Side-chain chemistry at a nanobody interface with a YolD-like protein

A largely helical surface that mixes hydrophobic side chains with glutamates poses a double problem. A binder has to cover the nonpolar patches closely, yet any carboxylate it shields from water needs a polar partner in return. The site considered here, on a YolD-like protein from Alicyclobacillus, is of this kind. All structures and outcomes come from computation, and none was measured in an experiment.

Target sequence: MAKKKQQTAVEDPESRINGLTEAEWHEISVLIGEAIEAETPVRITLKSKLGDKVLEGVPFVKDSRLYLRSEEGSTVQVPLERMAKVEEAVRY

Starting nanobody: QLQLVESGGGLVQAGGSMRLSCAASGSFSDYLVGWHRQAPGKQRELVAAIGPFFTVYDDSVKGRFTISRDNTKNTVYLQMNSLKVEDTAVYYCARLDRDDSGVKYWGQGTQVTVSS

Co-folded model of the target and the binder:
């Protein structure tokens, strides 16, 4: 029997900002914080009407805004309002 | 044991401004802190959150509310501008434990009443 994924037990019904619960924002915060400290890339999935878009790069913060730097050295600001998911990315 | 105390609520006319404070007995600097509100007859809802390096807002308050943090005072603020009657609620701050323990620390709440 497969283990059920534990849901956020202390959150009252599914209040969400930009589709994410407070617990999901917390998990994203931890993952991005670890990647900033380690200077390792992340993979960020953004919501879109035409399907999800994926950004990849090393995260950093400037002026209280989140950015990703690609291997080519270009940067993009992460639109937090569209953030759906964050994962570690493969490094080469 | 972490304790949170909200303050700054009261009565204000629509279009007015108000600043809420959430003072903690411990550190906020590495934690996600959320402002929630509960209007009469409604469920509690998350309206703004501040993490170590980002802020996010519910669409109903974006552009009107600003969350901020003063780590030297272990205090998180919610600046509320252009207040509307529908912003009337008890406002709570909460800090989520950093690990996946599911523990959330809540304050007692502060009433905000917006009159037309």

Residues are numbered sequentially along each chain, without an antibody numbering scheme. Edits are always to the binder, and target residues are identified as such. Each design is built on and compared with the baseline, the best design so far, which at first is the starting nanobody.

1. V56Y in CDR2, with V103M in CDR3, is predicted to bind far worse. V56 rests against target I17 and W25, while V103 has no steady partner. The variant cannot be placed with confidence. Tyrosine may fit that hydrophobic patch poorly, although its effect is not separated from the methionine's.

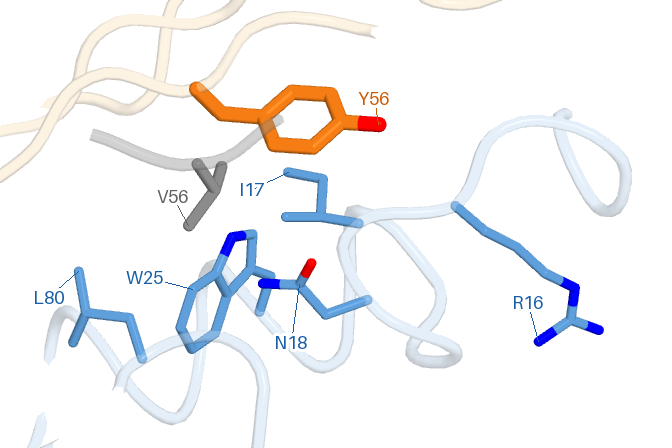
V56Y near target I17 and W25, with the old side chain gray, the new one orange and target residues blue. In every panel, a dashed line is a polar contact in that particular model; only those that persist from model to model count as bonds in the text.

2. L32N in CDR1 and L96D in CDR3 come out far behind in the prediction. L32 covers target E22, W25 and H26, and L96 also meets that histidine. No reliable binding mode remains. Both edits remove nonpolar surface, and the aspartate may also be repelled by target E22.

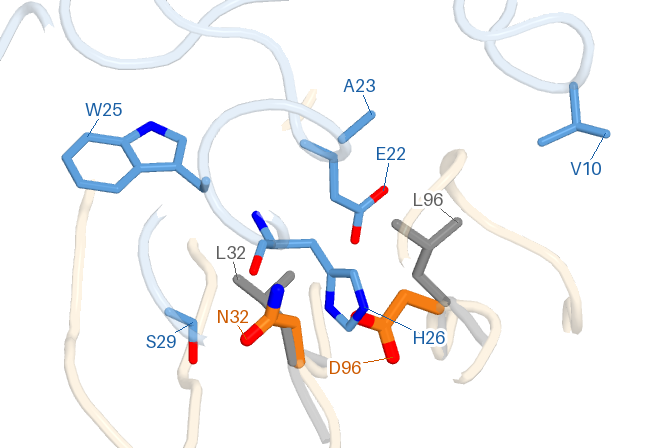
L32N and L96D, overlaid on the baseline pose, near target E22, W25 and H26.

3. With F53Y in CDR2 and D97T in CDR3, predicted binding is much worse. In the baseline, F53 lies against target S29, I32 and V61, and D97 makes a backbone hydrogen bond with target H26. The new complex is too uncertain to show which edit is responsible, or why.

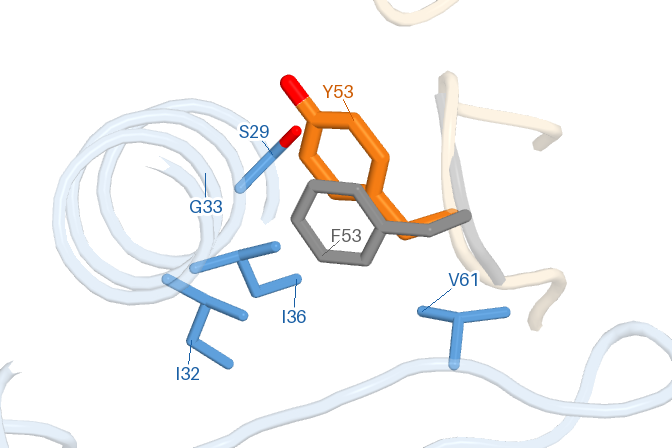
F53Y, overlaid on the baseline pose, near target S29, I32 and V61.

4. The design carrying A49R in CDR2 and G102A in CDR3 falls far behind in the prediction. A49 only grazes target I17, G102 makes no lasting contact, and the variant finds no dependable pose. Lost contacts explain little, though a long, charged arginine may lack room where alanine fits.

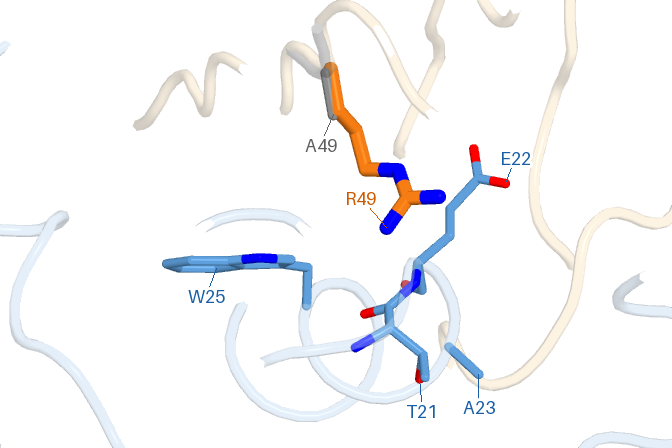
A49R, overlaid on the baseline pose, near target E22 and W25.

5. F53M and V56A, both in CDR2, are predicted to bind far worse. The edits remove an aromatic ring from beside target I32 and V61 and shorten the side chain facing target I17 and W25. Reduced hydrophobic packing is a plausible cause, but there is no trustworthy pose to confirm it.

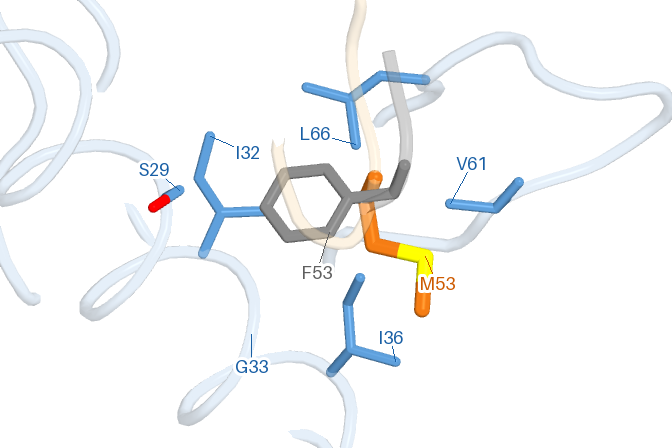
F53M near target S29, I32 and V61.

6. The adjacent CDR3 edits V103E and K104L leave the design far behind in the prediction. K104 forms a salt bridge with target E22, which leucine cannot reproduce, and the variant's placement is uncertain. Removing a positive charge while adding a negative one probably suits this acidic region badly.

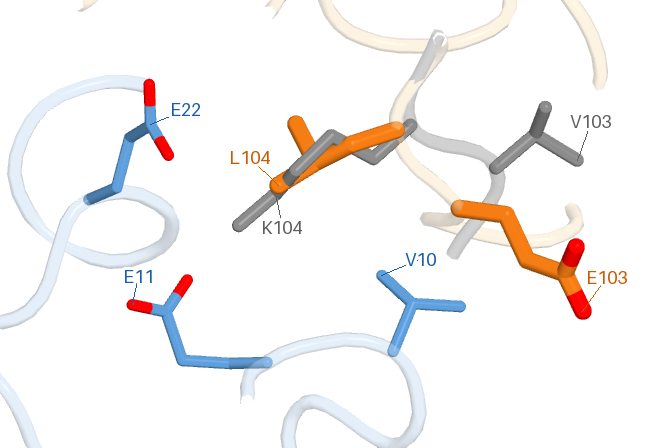
V103E and K104L, overlaid on the baseline pose, near target V10, E11 and E22.

7. G34S in CDR1, paired with D58Y in CDR2, is predicted to bind worse. Serine turns a glancing contact with target E22 into a hydrogen bond, while tyrosine, like the aspartate before it, only brushes target R16 and I17. These contacts do not explain the decline, and they show that a new hydrogen bond need not mean a better design.

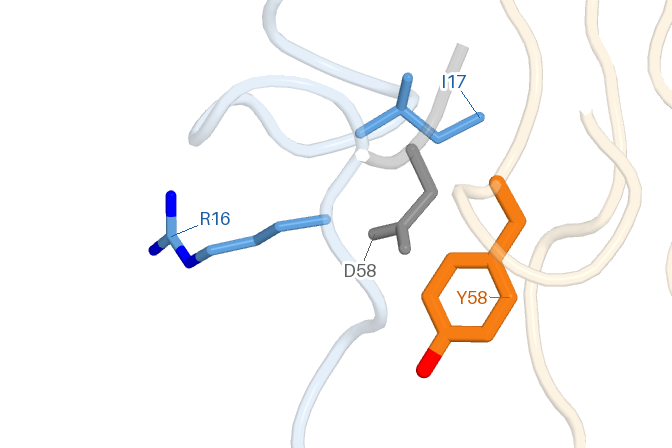
D58Y beside target R16 and I17.

8. For L32K in CDR1 with R98A in CDR3, the prediction is much worse binding. Lysine brings a charge to where leucine meets target E22, W25 and H26, and alanine removes the long side chain that leans on target V30. No convincing pose emerges. As in design 2, a need for nonpolar bulk at binder position 32 is plausible but not isolated.

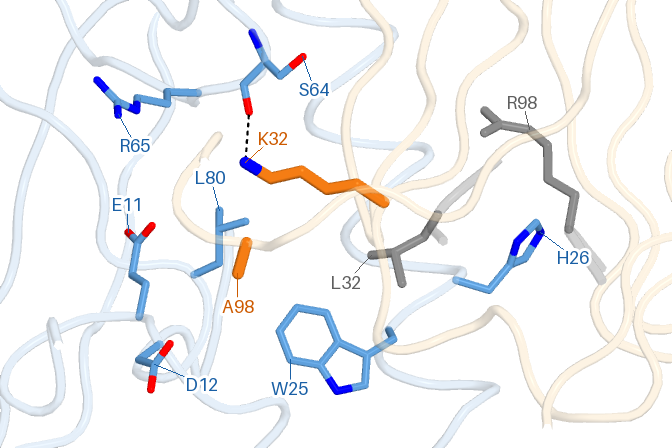
L32K and R98A, with target residues including W25 and H26.

9. F54W in CDR2 and R98F in CDR3 come out far behind in the prediction. F54 sits among target W25, S29 and L80, and R98 against target V30, but neither replacement can be located reliably. The larger indole may crowd its site, or the lost positive charge may matter on an acidic surface.

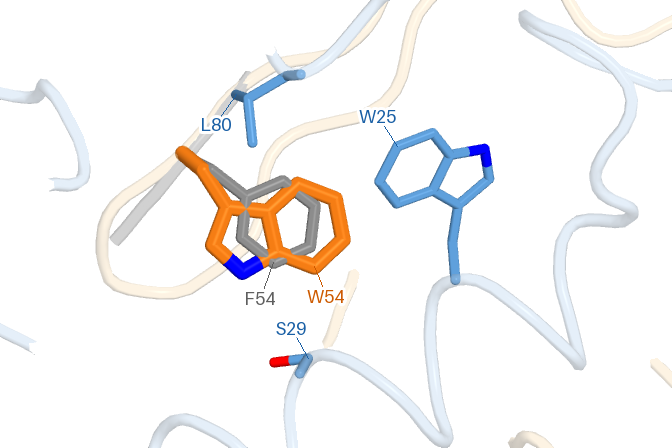
F54W, overlaid on the baseline pose, near target W25, S29 and L80.

10. Combining P52H and V56Y in CDR2 gives a design predicted to bind far worse. P52 lightly touches target S29, V56 covers target I17 and W25, and the edited binder has no well-defined pose. A second large setback with Y56 strengthens the suspicion that its ring is too bulky. The starting nanobody remains the baseline.

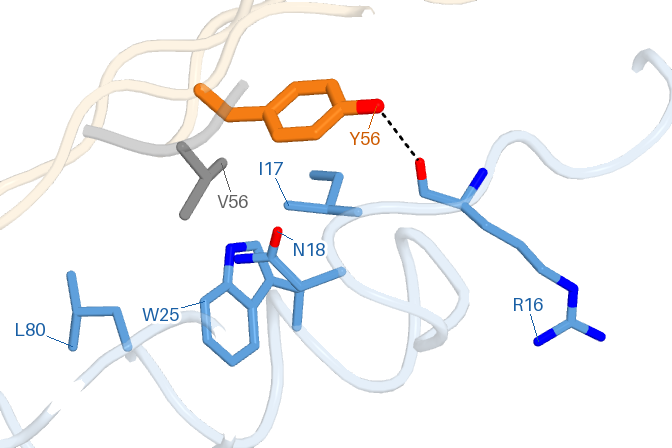
V56Y near target I17, W25 and L80.

11. P52R in CDR2, with G102R in CDR3, is predicted to bind better. Where proline merely grazes target S29, R52 makes a backbone hydrogen bond with it, lies along target G33 and E37, and forms a salt bridge with that glutamate. R102 just reaches target E11, and binder F53 loses its contact with target S29. Charge complementarity probably helps, though neither arginine is tested alone. Both enter the baseline.

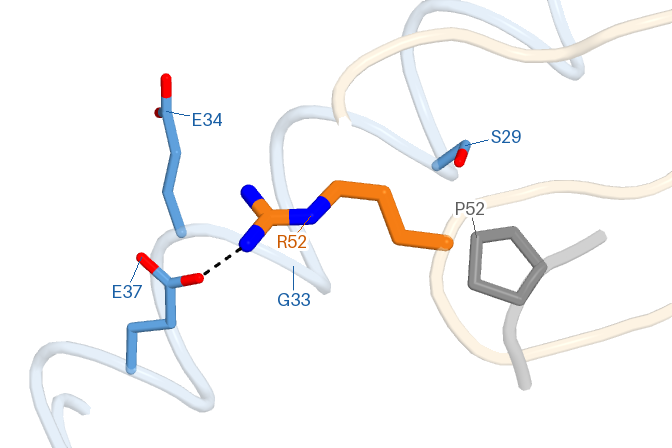
P52R near target S29, G33, E34 and E37.

12. V56M in CDR2 and Y105T in CDR3 fall far behind the new baseline in the prediction. Y105 has no stable target contact, whereas V56 has target I17 and W25, and the variant cannot be confidently positioned. Tyrosine, alanine and methionine at binder position 56 have all accompanied large losses, suggesting that valine's compact, branched shape matters, although each came with another edit.

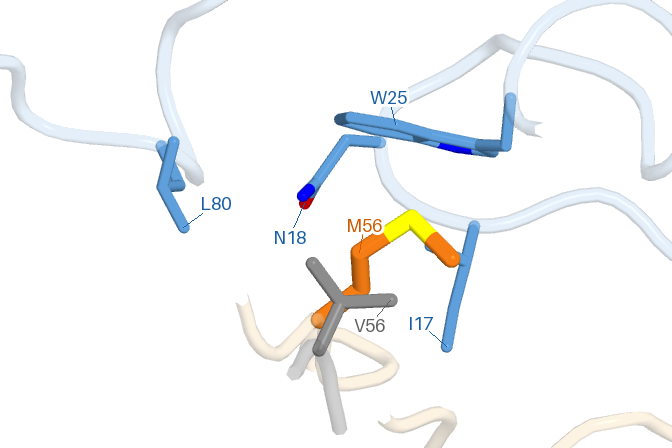
V56M near target I17, W25 and L80.

13. With D30N in CDR1 and L96P in CDR3, the design comes out ahead in the prediction. N30 brushes target H26 as well as V30. Proline keeps the contact with target H26 but gives up the one that leucine by now makes with target A23. Binder S101 settles against both and hydrogen-bonds to target E27, while binder L32 leaves target E22. Proline may reshape the loop, and asparagine may ease charge repulsion. Both edits are carried forward.

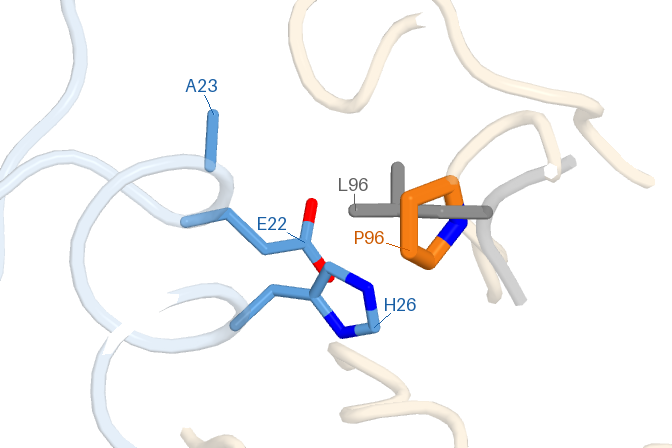
L96P near target E22, A23 and H26.

14. Y31H in CDR1 and R52K in CDR2 leave predicted binding about the same. Histidine keeps tyrosine's packing against target H26 and adds a hydrogen bond, while lysine preserves the backbone bond with target S29 and the salt bridge with target E37. Gains elsewhere, including a backbone bond between binder N30 and target S29, may offset losses such as the one between binder L32 and target H26. Neither edit is kept.

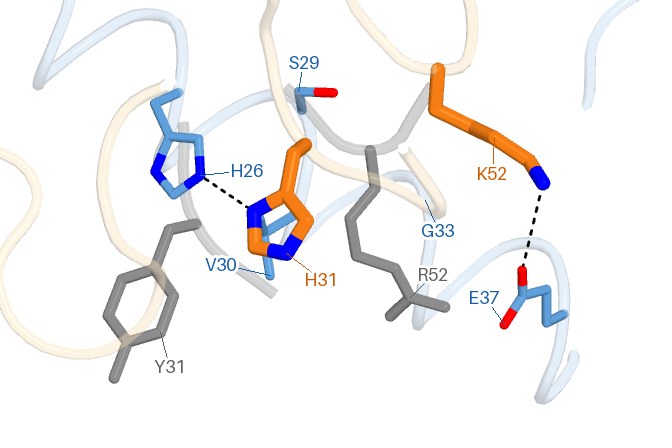
Y31H and R52K near target H26, S29 and E37.

15. N30D in CDR1, together with P96H in CDR3, is predicted to bind worse. The restored aspartate holds no steady contact. Histidine reaches beyond target H26 to A23 and E22, hydrogen-bonding to the glutamate, but the pose shifts. Target H26 loses its packing with binder Y31 and its backbone bond with binder L32, and binder S101 leaves target A23. The local gain may come at the neighbours' expense, and the baseline stands.

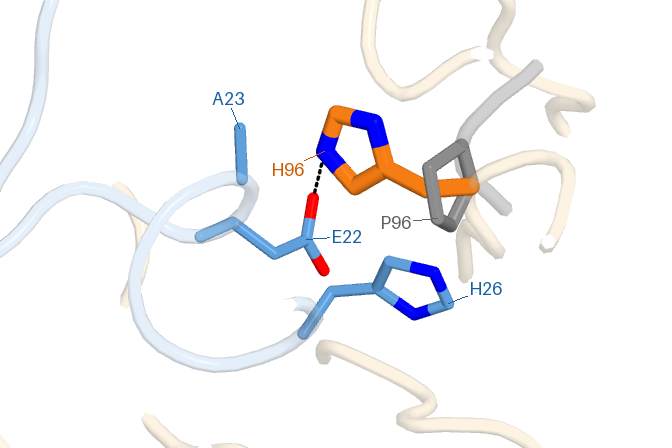
P96H near target E22, A23 and H26.

16. The CDR2 edits F53Y and T55P come out ahead in the prediction. Tyrosine retains the ring's contacts with target G33, I36 and V61 and adds packing and a hydrogen bond with target E37. Proline rests on target S64, whereas threonine only skims target L80. Binder F54 trades target W25 for I32, V61 and L66, while target S29 loses its packing with binder L32 and its backbone bond with binder R52. Both edits join the baseline. The setback in design 3 may therefore reflect D97T or the different surrounding sequence.

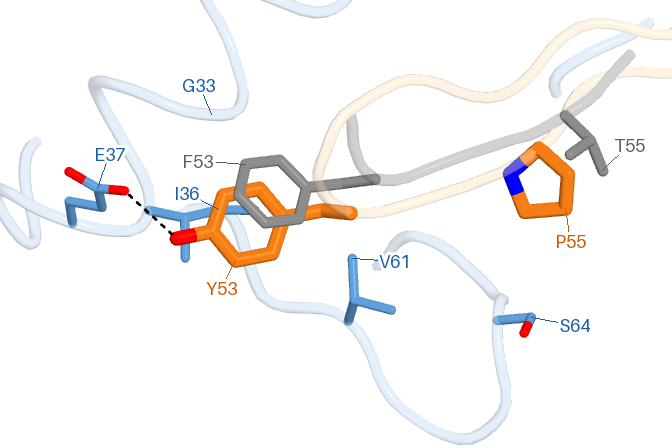
F53Y and T55P near target I36, E37, V61 and S64.

17. F28L in CDR1 with V103R in CDR3 comes out roughly level in the prediction. Neither residue at binder position 28 engages the target steadily. V103 now lies against target A9, while arginine only grazes target K5 and A9. Extra positive charge brings no apparent benefit here, and the baseline is unchanged.

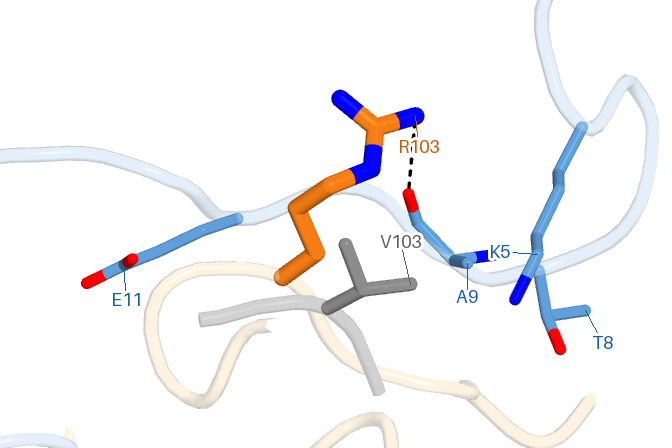
V103R near target K5, A9 and E11.

18. S29G in CDR1 and R98K in CDR3 are predicted to bind about as well as the baseline. Neither position has a lasting contact before or after, since R98 no longer rests on target V30. Binder S101 loses its packing against target H26 at no evident cost. The edits are not retained.

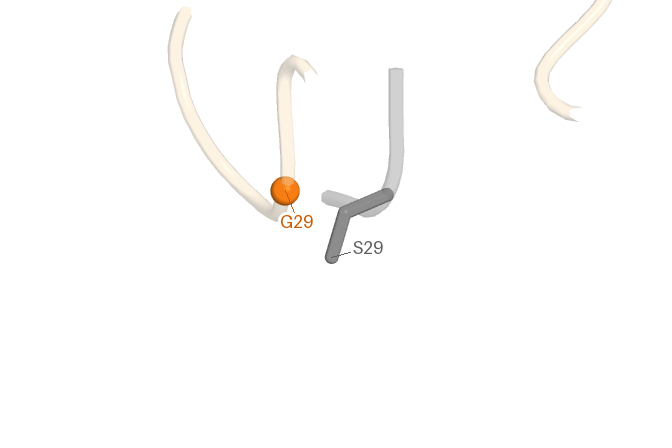
Binder edit S29G, with no target residue close enough to be drawn.

The best design overall is design 16, which carries D30N, P52R, F53Y, T55P, L96P and G102R. It is predicted to bind far better than the starting nanobody, and its interface is modelled with confidence.

Final sequence: QLQLVESGGGLVQAGGSMRLSCAASGSFSNYLVGWHRQAPGKQRELVAAIGRYFPVYDDSVKGRFTISRDNTKNTVYLQMNSLKVEDTAVYYCARPDRDDSRVKYWGQGTQVTVSS

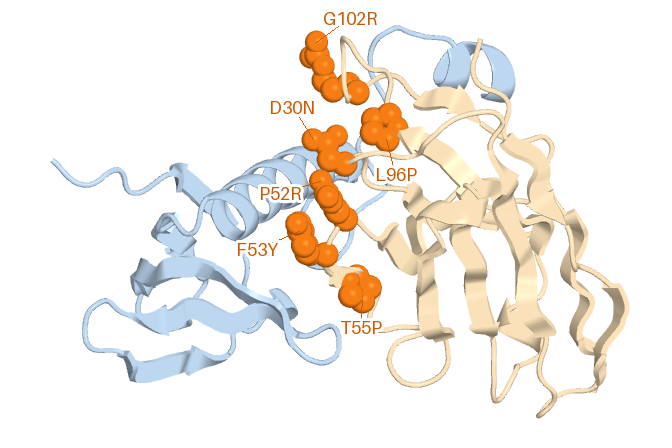
The whole final complex, with the target pale blue, the binder pale orange and side chains that differ from the start as orange spheres.

The predictions favor a binder with closely fitted hydrophobic side chains: leucine at 32 against target W25 and H26, valine at 56 against target I17 and W25, and phenylalanine at 54 among target I32, V61, L66 and L80. Framework L46 adds packing against target I17 and E22.

They also favor polar partners for the glutamates. Target E22 takes a salt bridge from binder K104 and hydrogen bonds from binder G34 and H36, target E27 pairs with binder S101, and target E37 with binder Y53. Arginines at binder positions 52 and 102 are favored as a pair. R102 ends up against target E11, although the R52 salt bridge, which lysine can also make, is not among the final design's steady contacts. Prolines at 55 and 96, each introduced with another edit, accompany new contacts by nearby loop residues.

The changes to avoid, as far as paired edits can show, are resizing V56, making L32 polar, enlarging A49 or F54, placing aspartate or histidine at 96, and making CDR3 more acidic at the expense of K104. The edits tried at peripheral binder positions 28 and 29 offer no predicted gain.